# A nanobody against translation initiation factor IF-2 subunit beta

The target was translation initiation factor IF-2 subunit beta from a Micrarchaeota archaeon: MSSANYEALLTRVKEKHSVKTSSGERFEAPVFIIALVGSKTFIKNFEEVAEKLRRPKEFLAKFLFKELATPGALQGRELILHAKLQPRLMQEKLASFITRMVMCKECGKPDTHLEHGGRHVEFIVCEACGARRPAL

The starting binder was a nanobody: QVQLVESGGGLVQAGGSLRLSCAASGSVSSINQMGWYRQAPGKQREVVATSWIDGSTFYADSVKGRFTISRDNDKNTVDLQMNNLKPEDTADYYCRALIRSSLFTWEAYWGQGTQVTVSS

This is the structural model for those sequences.
């Protein structure tokens, strides 16, 4: 069993108990697998990372395009960025995404998902405390 | 490992004030969030106020205008000034810190709690 699968099982058990205890203990981020090929950067496991964070891959891609000021394209399960970018920078941007777009600002827990609030309006909704905020 | 030490709880008359303080020690190199939570008997623990590393704050509706959270990132402390206390503020108050323990990991730590009792 991969460590990602093990962490998912632990999170589910803690969520059942959190109805009683209201505890959020540990969150491990997924890790981008980066390949530099010529002048481009490939995120090989991009779709899997987005799925782990319960975000559409297009949502995460749009964040990265803006934050890196770099164009790119989704291709299969990968994201291709049209620049040679340092792997550590990519992982730091993922951490920024988690802090800004995944963590609940009210309770500080990562148990959130997106909901549509209307045309082109997305909300980050916390499953732990019910808080809602616009996804900017 | 991180340890949180809370202080400032006690018994106070309605309308009074208390100041809670929480200090984090240990492996505290990057604290993303510190906050105060409370749990009244028979109820679920609820968020009271939080302060994030970027300076943003949140307050539960029930305490807005009465409670003020303040954070000192250099000392790794968070304080909660509680004014105009009401009997419904009676609860165990817990400090929580959300630590970024590695590039890939966030961990939450809790204090042992401090009791606040507001008598009418």
């Amino acid at each position: 069993m991969s460590s990602a699968n093990y962490e998912a099982l632990l999170t589910r058990v803690k969520e059942k108990h959190s109805v009683k205890t209201s505890s959020g203990e540990r969150f491990e981020a997924p890790v981008f697998i980066i390949a530099l090929v010529g002048s481009k950067t490939f995120i090989k496991n991009f779709e899997e990372v987005a799925e782990k964070l319960r975000r559409p891959k297009e949502f995460l891609a749009k964040f990265l395009f803006k934050e890196l000021a770099t164009p790119g394209a989704l291709q299969g399960r990968e994201l291709i960025l049209h620049a040679k970018l340092q792997p550590r920078l990519m992982q730091e941007k993922l951490a920024s995404f988690i802090t800004r777009m995944v963590m609940c600002k009210e309770c500080g827990k990562p148990d959130t998902h997106l909901e549509h609030g209307g045309r082109h309006v997305e909300f980050i909704v916390c499953e732990a405390c019910g808080a809602r905020r616009p996804a900017l | 490992q991180v340890q949180l030490v809370e202080s400032g709880g006690g018994l106070v008359q309605a309308g009074g004030s208390l100041r809670l303080s929480c200090a984090a020690s240990g492996s505290v190199s990057s604290i993303n969030q510190m906050g105060w939570y409370r749990q009244a008997p028979g109820k679920q623990r609820e968020v009271v106020a939080t302060s994030w590393i970027d300076g943003s704050t949140f307050y539960a509706d029930s305490v807005k205008g009465r409670f003020t959270i303040s954070r000192d990132n250099d000392k790794n402390t968070v304080d909660l000034q509680m004014n105009n206390l009401k009997p419904e503020d009676t609860a165990d108050y817990y400090c929580r810190a959300l630590i970024r323990s590695s590039l890939f990991t966030w961990e939450a730590y809790w204090g042992q709690g401090t009791q606040v009792t507001v008598s009418s």

The site combined a strand (target Glu25 to Glu28) and the loop after it, a helical face (Arg88 to Arg100), and a loop from Met103 to Gly108. The nanobody's CDR3 ran along the strand and reached the helix, while CDR2 and the framework met the Met103 loop. Numbering is sequential along each chain, with no antibody scheme applied.

All structures and binding outcomes here were computed, not measured. Each trial was compared with the parent, the best design up to that point.

## Trial 1: Phe58 to Asn

The Phe58 to Asn variant was predicted to bind about as well as the parent, which was kept. In CDR2, Phe58 had rested against target Glu106. Asn touched both Glu106 and Lys105 and hydrogen-bonded to the Lys105 backbone, perhaps making up for the lost ring.

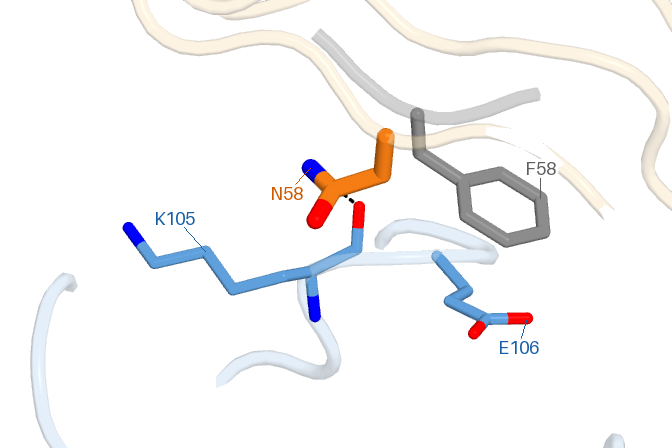
Phe58 to Asn beside target Lys105 and Glu106, with the old side chain gray, the new one orange and target residues blue. The close-ups each come from a single predicted structure, whose polar contacts are dashed; the text follows the consensus of the predictions, so the two can differ.

## Trial 2: Trp52 to Tyr

Following Trp52 to Tyr, the binder was expected to bind far less tightly. This CDR2 tryptophan had lain against target Lys105 and Gly108 and hydrogen-bonded to the Lys105 backbone. The variant had no reliable pose, suggesting that a smaller ring with a differently placed donor could not replace the indole.

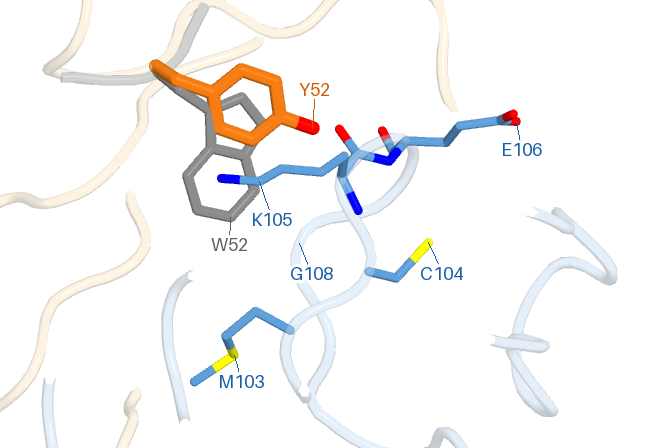
Trp52 to Tyr, laid onto the parent's pose, with target Met103 to Glu106 and Gly108.

## Trial 3: Phe58 to Leu

With the parent as the baseline, Phe58 to Leu lowered predicted affinity. Leu touched target Lys105 and Glu106, as Asn had, but without the hydrogen bond. It may have offered neither a flat ring nor a polar substitute, though the contacts alone did not explain the decline.

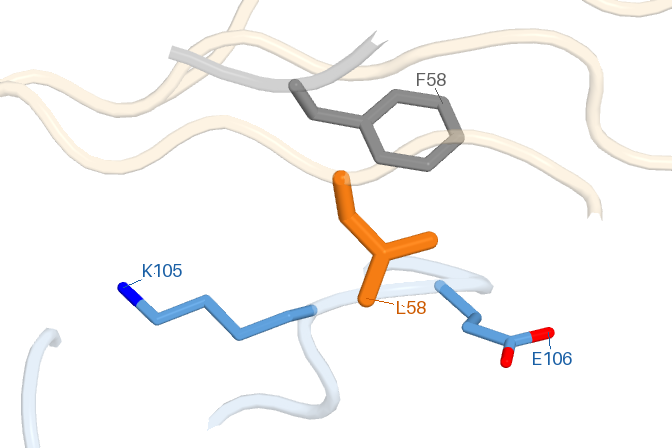
Phe58 to Leu beside target Lys105 and Glu106.

## Trial 4: Gln33 to Val and Phe104 to Tyr

For predicted binding, Gln33 to Val together with Phe104 to Tyr was detrimental. In CDR1, Gln33 had grazed target Cys107 and Gly108, whereas Val made no lasting contact. In CDR3, Tyr104 kept the phenylalanine's backbone bond to target Ala29 and its packing against Val31 and Gln91. Neither mutation could be blamed individually.

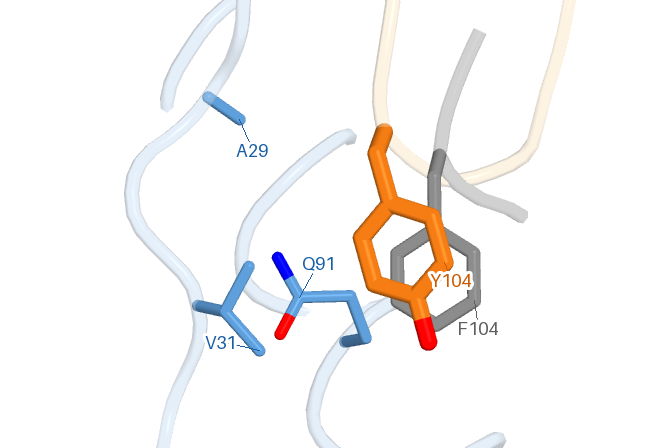
Phe104 to Tyr with target Ala29, Val31 and Gln91.

## Trial 5: Thr50 to Glu

The Thr50 to Glu variant was predicted to bind far worse than the parent. Thr50, in CDR2, had hydrogen-bonded to the backbone of target Lys105. Glu lost that bond and lay against target Glu106, while binder Arg96 lost its bond to the target Cys107 backbone. A carboxylate probably suited neither the backbone carbonyls nor the acidic neighbor, and new salt bridges elsewhere did not compensate.

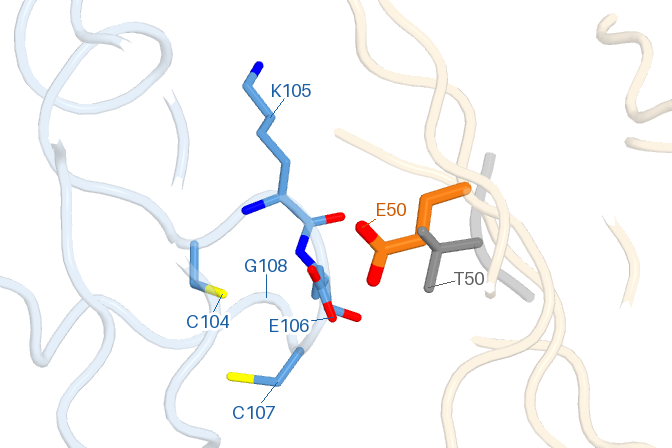
Thr50 to Glu beside target Cys104 to Gly108.

## Trial 6: Trp106 to Glu

Following Trp106 to Glu, modelled binding was far weaker, and no dependable pose emerged. This CDR3 tryptophan had paired its backbone with target Phe27 and packed among Phe27, Ala29, Ala95, Ile98 and Met103. A charged side chain was probably a poor occupant of so nonpolar a pocket.

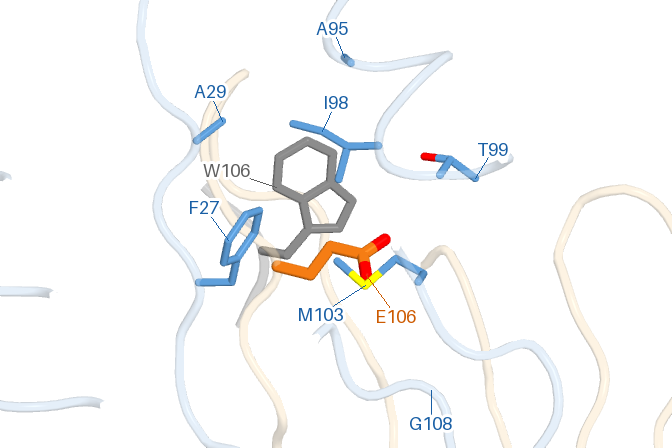
Trp106 to Glu, laid onto the parent's pose, with target Phe27, Ala29, Ala95, Ile98 and Met103.

## Trial 7: Phe104 to Leu

Against the parent, Phe104 to Leu raised predicted affinity, and the variant became the new parent. Leu kept the backbone bond to target Ala29 and the contact with Val31, but exchanged Gln91 for packing against Ala29, Leu94 and Ala95. The smaller side chain may have fitted between loop and helix more easily than a rigid ring.

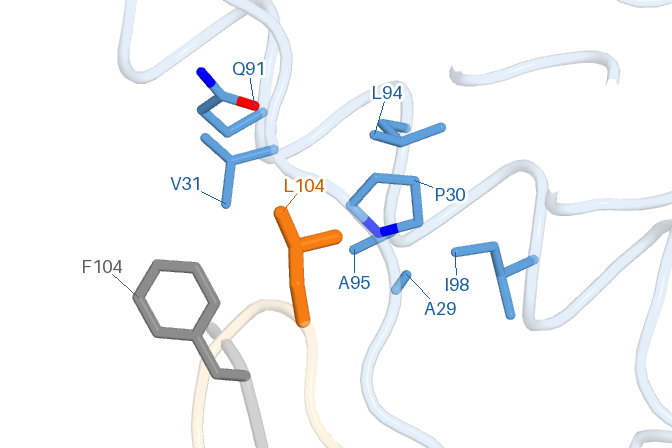
Phe104 to Leu among target Ala29, Val31, Gln91, Leu94 and Ala95.

## Trial 8: Ser56 to Thr

For predicted binding, Ser56 to Thr was neutral, so Ser stayed. Neither residue held a steady target contact from this CDR2 position, and the extra methyl group apparently had little to act on.

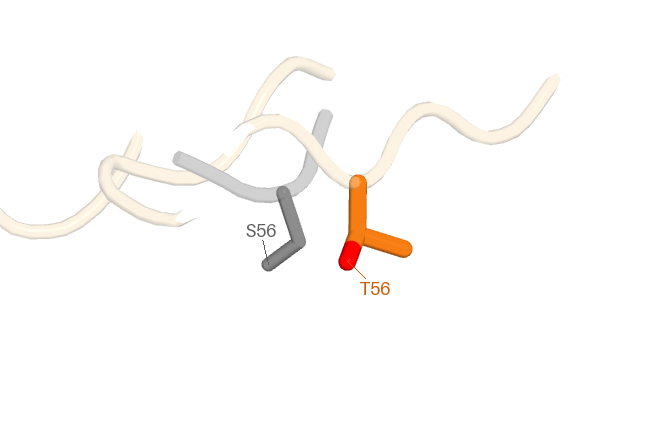
Ser56 to Thr, with no target residue close enough to be drawn.

## Trial 9: Thr105 to Tyr and Trp106 to Tyr

The variant with both Thr105 and Trp106 changed to Tyr was predicted to bind far worse, and its pose was uncertain. In the parent's CDR3, Thr105 had leaned on target Arg26 while Trp106 filled the nonpolar pocket. Tyr might have filled that pocket poorly, but added bulk at position 105 could also have been responsible.

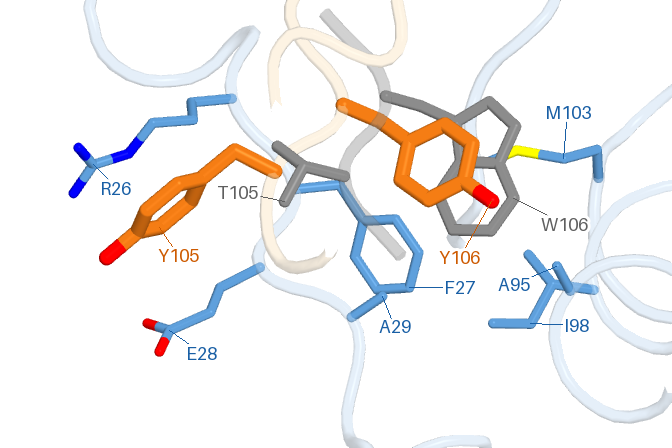
Thr105 to Tyr and Trp106 to Tyr with target Arg26 to Ala29, Ala95, Ile98 and Met103.

## Trial 10: Trp106 to Asp

Following Trp106 to Asp, the binder was expected to hold the target far less tightly. As with Glu, no credible pose remained. Asp is shorter still and equally charged, reinforcing the inference that target Phe27, Ala95, Ile98 and Met103 needed a large nonpolar partner.

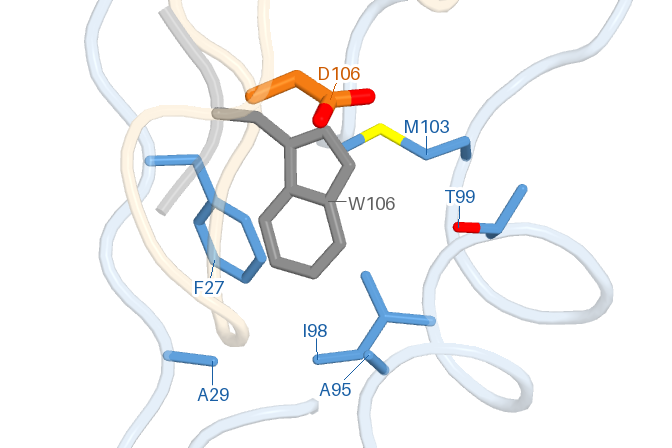
Trp106 to Asp, laid onto the parent's pose, with target Phe27, Ala95, Ile98 and Met103.

## Trial 11: Leu103 to Arg and Glu107 to Thr

Relative to the parent, Leu103 to Arg with Glu107 to Thr sharply lowered predicted affinity and left the pose unresolved. In CDR3, Leu103 had packed against target Gln91 and Glu92, and Glu107 had formed a salt bridge with target Arg26. Thr could not supply that charge, and Arg brought a long cation toward the helix. Either could have caused the loss.

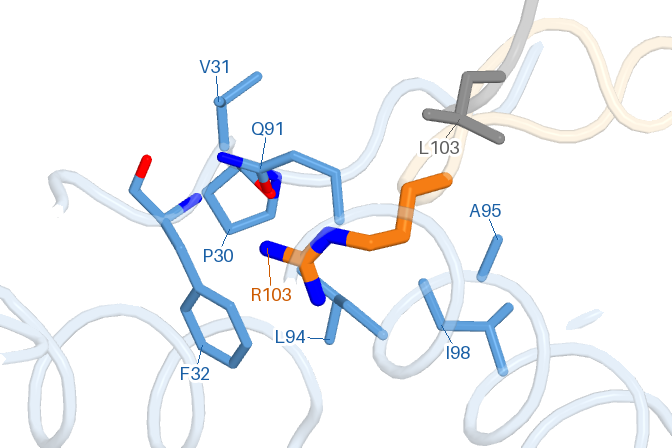
Leu103 to Arg, laid onto the parent's pose, near target Val31, Gln91, Leu94 and Ala95.

## Trial 12: Leu98 to Ile and Tyr109 to Thr

For predicted binding, Leu98 to Ile with Tyr109 to Thr was beneficial, and both CDR3 mutations were carried forward. Binder Leu98 had only brushed target Met103 and Gly108, whereas Ile packed against Gly108. Thr109 skimmed target Ser22 and Ser23, where Tyr had made no steady contact.

Elsewhere, binder Asn32 gained a hydrogen bond to target Thr99, and binder Tyr37 moved its hydrogen bond from the target's Cys107 backbone to that of Glu106. This trial alone could not assign the credit.

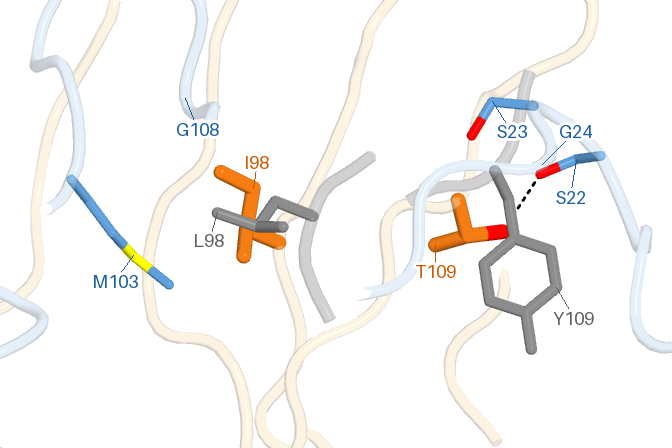
Leu98 to Ile and Tyr109 to Thr with target Ser22, Ser23, Gly24, Met103 and Gly108.

## Trial 13: Thr109 to Tyr

The Thr109 to Tyr variant was predicted to bind better and became the parent. The restored ring now packed against target Ser23, which Thr had hardly reached.

This reversal also isolated binder Ile98 as the likely source of the previous gain. Its branch close to the backbone may have suited target Gly108, which has no side chain and allows a close approach.

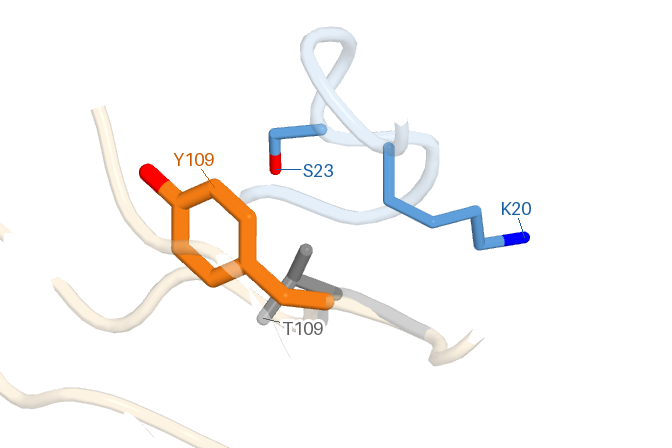
Thr109 to Tyr near target Lys20 and Ser23, with the old binder laid onto the new pose.

## Trial 14: Asn32 to Gly

Following Asn32 to Gly, computed binding was far weaker. Asn32, in CDR1, had touched and hydrogen-bonded to target Thr99. Gly made no stable contact, and the salt bridge from binder Arg100 to target Glu92 also disappeared. Losing the amide, and perhaps loosening the loop, probably weakened the hold on the helix.

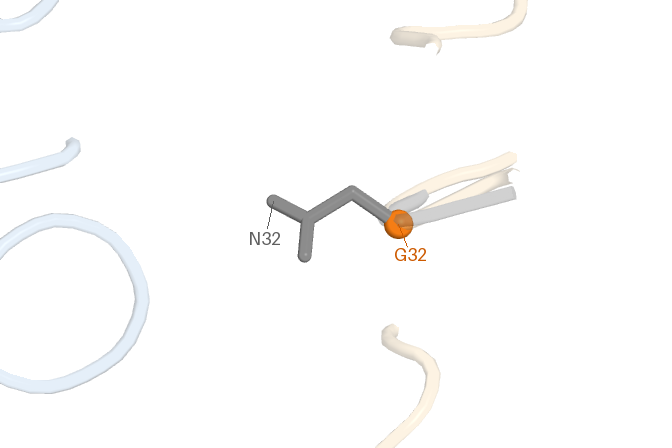
Asn32 to Gly, with the old binder laid onto the new pose and no target residue close enough to be drawn.

## Trial 15: Ile98 to Leu and Leu104 to Pro

With the parent as the baseline, Ile98 to Leu with Leu104 to Pro greatly lowered predicted affinity. Leu98 again made only glancing contact with target Met103 and Gly108. Pro104 kept the backbone bond to target Ala29 but lost Leu94 and Ala95, and binder Trp106 lost contact with target Met103. Undoing Ile98 probably contributed, and proline may have constrained CDR3, but their shares were not separated.

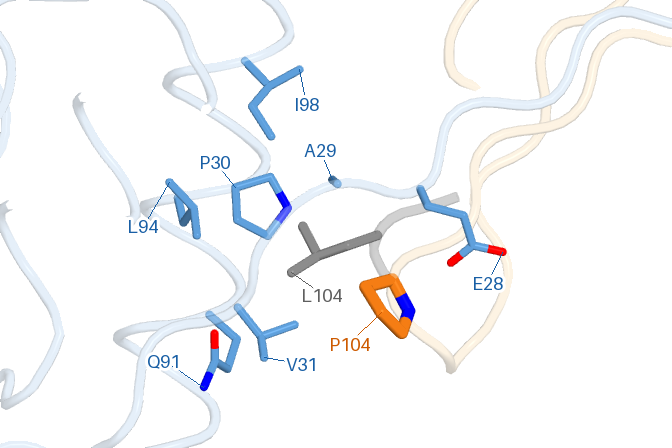
Leu104 to Pro with target Ala29, Val31, Gln91 and Leu94.

## Trial 16: Ser56 to Asp

For modelled binding, Ser56 to Asp was neutral and was not retained. In this parent, Ser56 hydrogen-bonded to target Lys105, and Asp formed a salt bridge with it instead. Trading one polar interaction for another at the edge of the site may have gained little.

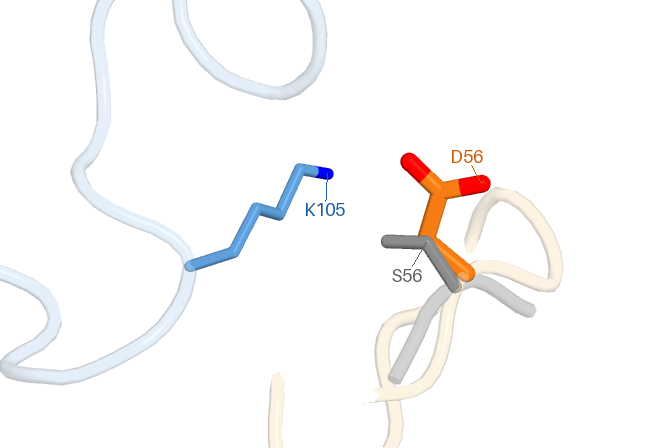
Ser56 to Asp beside target Lys105.

## Trial 17: Leu104 to Ser

The Leu104 to Ser variant was predicted to bind about as well as the parent, so Leu remained. Ser kept the backbone bond to target Ala29 but gave up packing against Val31, Leu94 and Ala95. Binder Thr105 gained a hydrogen bond to target Glu28, and binder Trp106 reached Ala29, possibly compensating. Leucine's earlier advantage may therefore have owed more to removing the ring than to adding nonpolar contact.

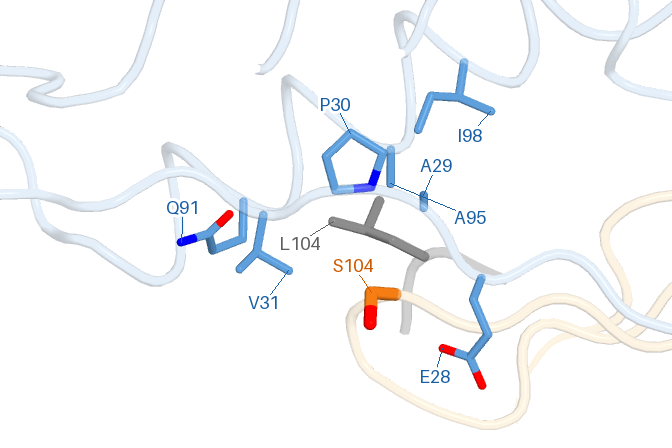
Leu104 to Ser with target Glu28, Ala29, Val31 and Ala95.

## Trial 18: Arg100 to Lys

Following Arg100 to Lys, the binder was expected to bind less tightly. The CDR3 arginine had formed a salt bridge with target Glu92, whereas Lys merely grazed Ala95. Positive charge alone was apparently insufficient without arginine's reach and broad guanidinium group.

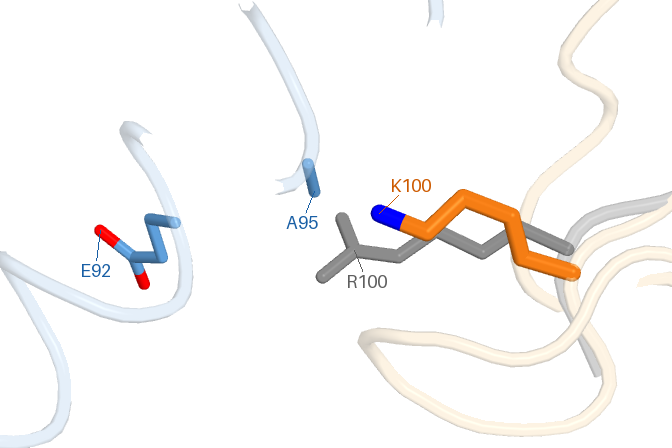
Arg100 to Lys near target Glu92 and Ala95.

## The final design

The best design came from trial 13 and differed from the start by Leu98 to Ile and Phe104 to Leu. It was predicted to bind far better than the starting nanobody, with a confidently modelled interface.

Its sequence was: QVQLVESGGGLVQAGGSLRLSCAASGSVSSINQMGWYRQAPGKQREVVATSWIDGSTFYADSVKGRFTISRDNDKNTVDLQMNNLKPEDTADYYCRAIIRSSLLTWEAYWGQGTQVTVSS

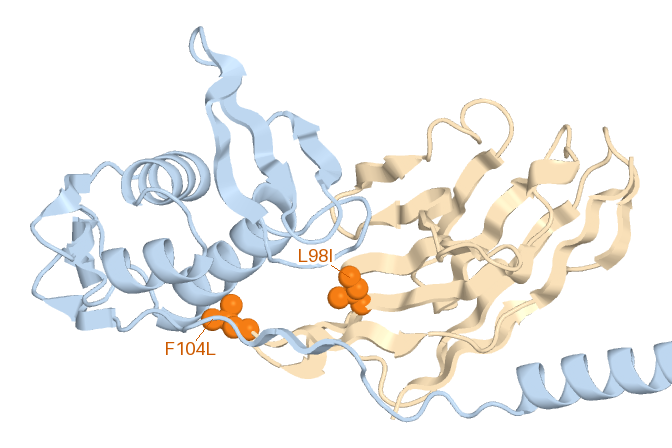
The final complex, with the target pale blue, the binder pale orange and side chains that differ from the start as orange spheres.

## What the predictions favored

The predictions favored a CDR3 whose backbone paired with target Glu25, Phe27 and Ala29, with binder Trp106 filling the pocket of target Phe27, Ala95, Ile98 and Met103. They preferred Ile at binder position 98 against target Gly108, and Tyr at 109 against target Ser23. At binder position 104, Leu outperformed Phe, and Ser later did about as well as Leu.

Along the helix, they favored binder Asn32 for target Thr99 and binder Arg100 for target Glu92. At the Met103 loop, they favored binder Trp52 and the small hydroxyl side chain of Thr50, both bonded to the target Lys105 backbone. Binder position 56 tolerated Ser, Thr or Asp, and position 58 accepted Phe or Asn.

The binder changes to avoid were acids at 50 or 106, Tyr at 52, Gly at 32, Leu at 58 and Lys at 100. Val33 with Tyr104, Tyr105 with Tyr106, Arg103 with Thr107, and Leu98 with Pro104 were disfavored as pairs. An added hydrogen bond or salt bridge was not in itself enough to improve predicted binding.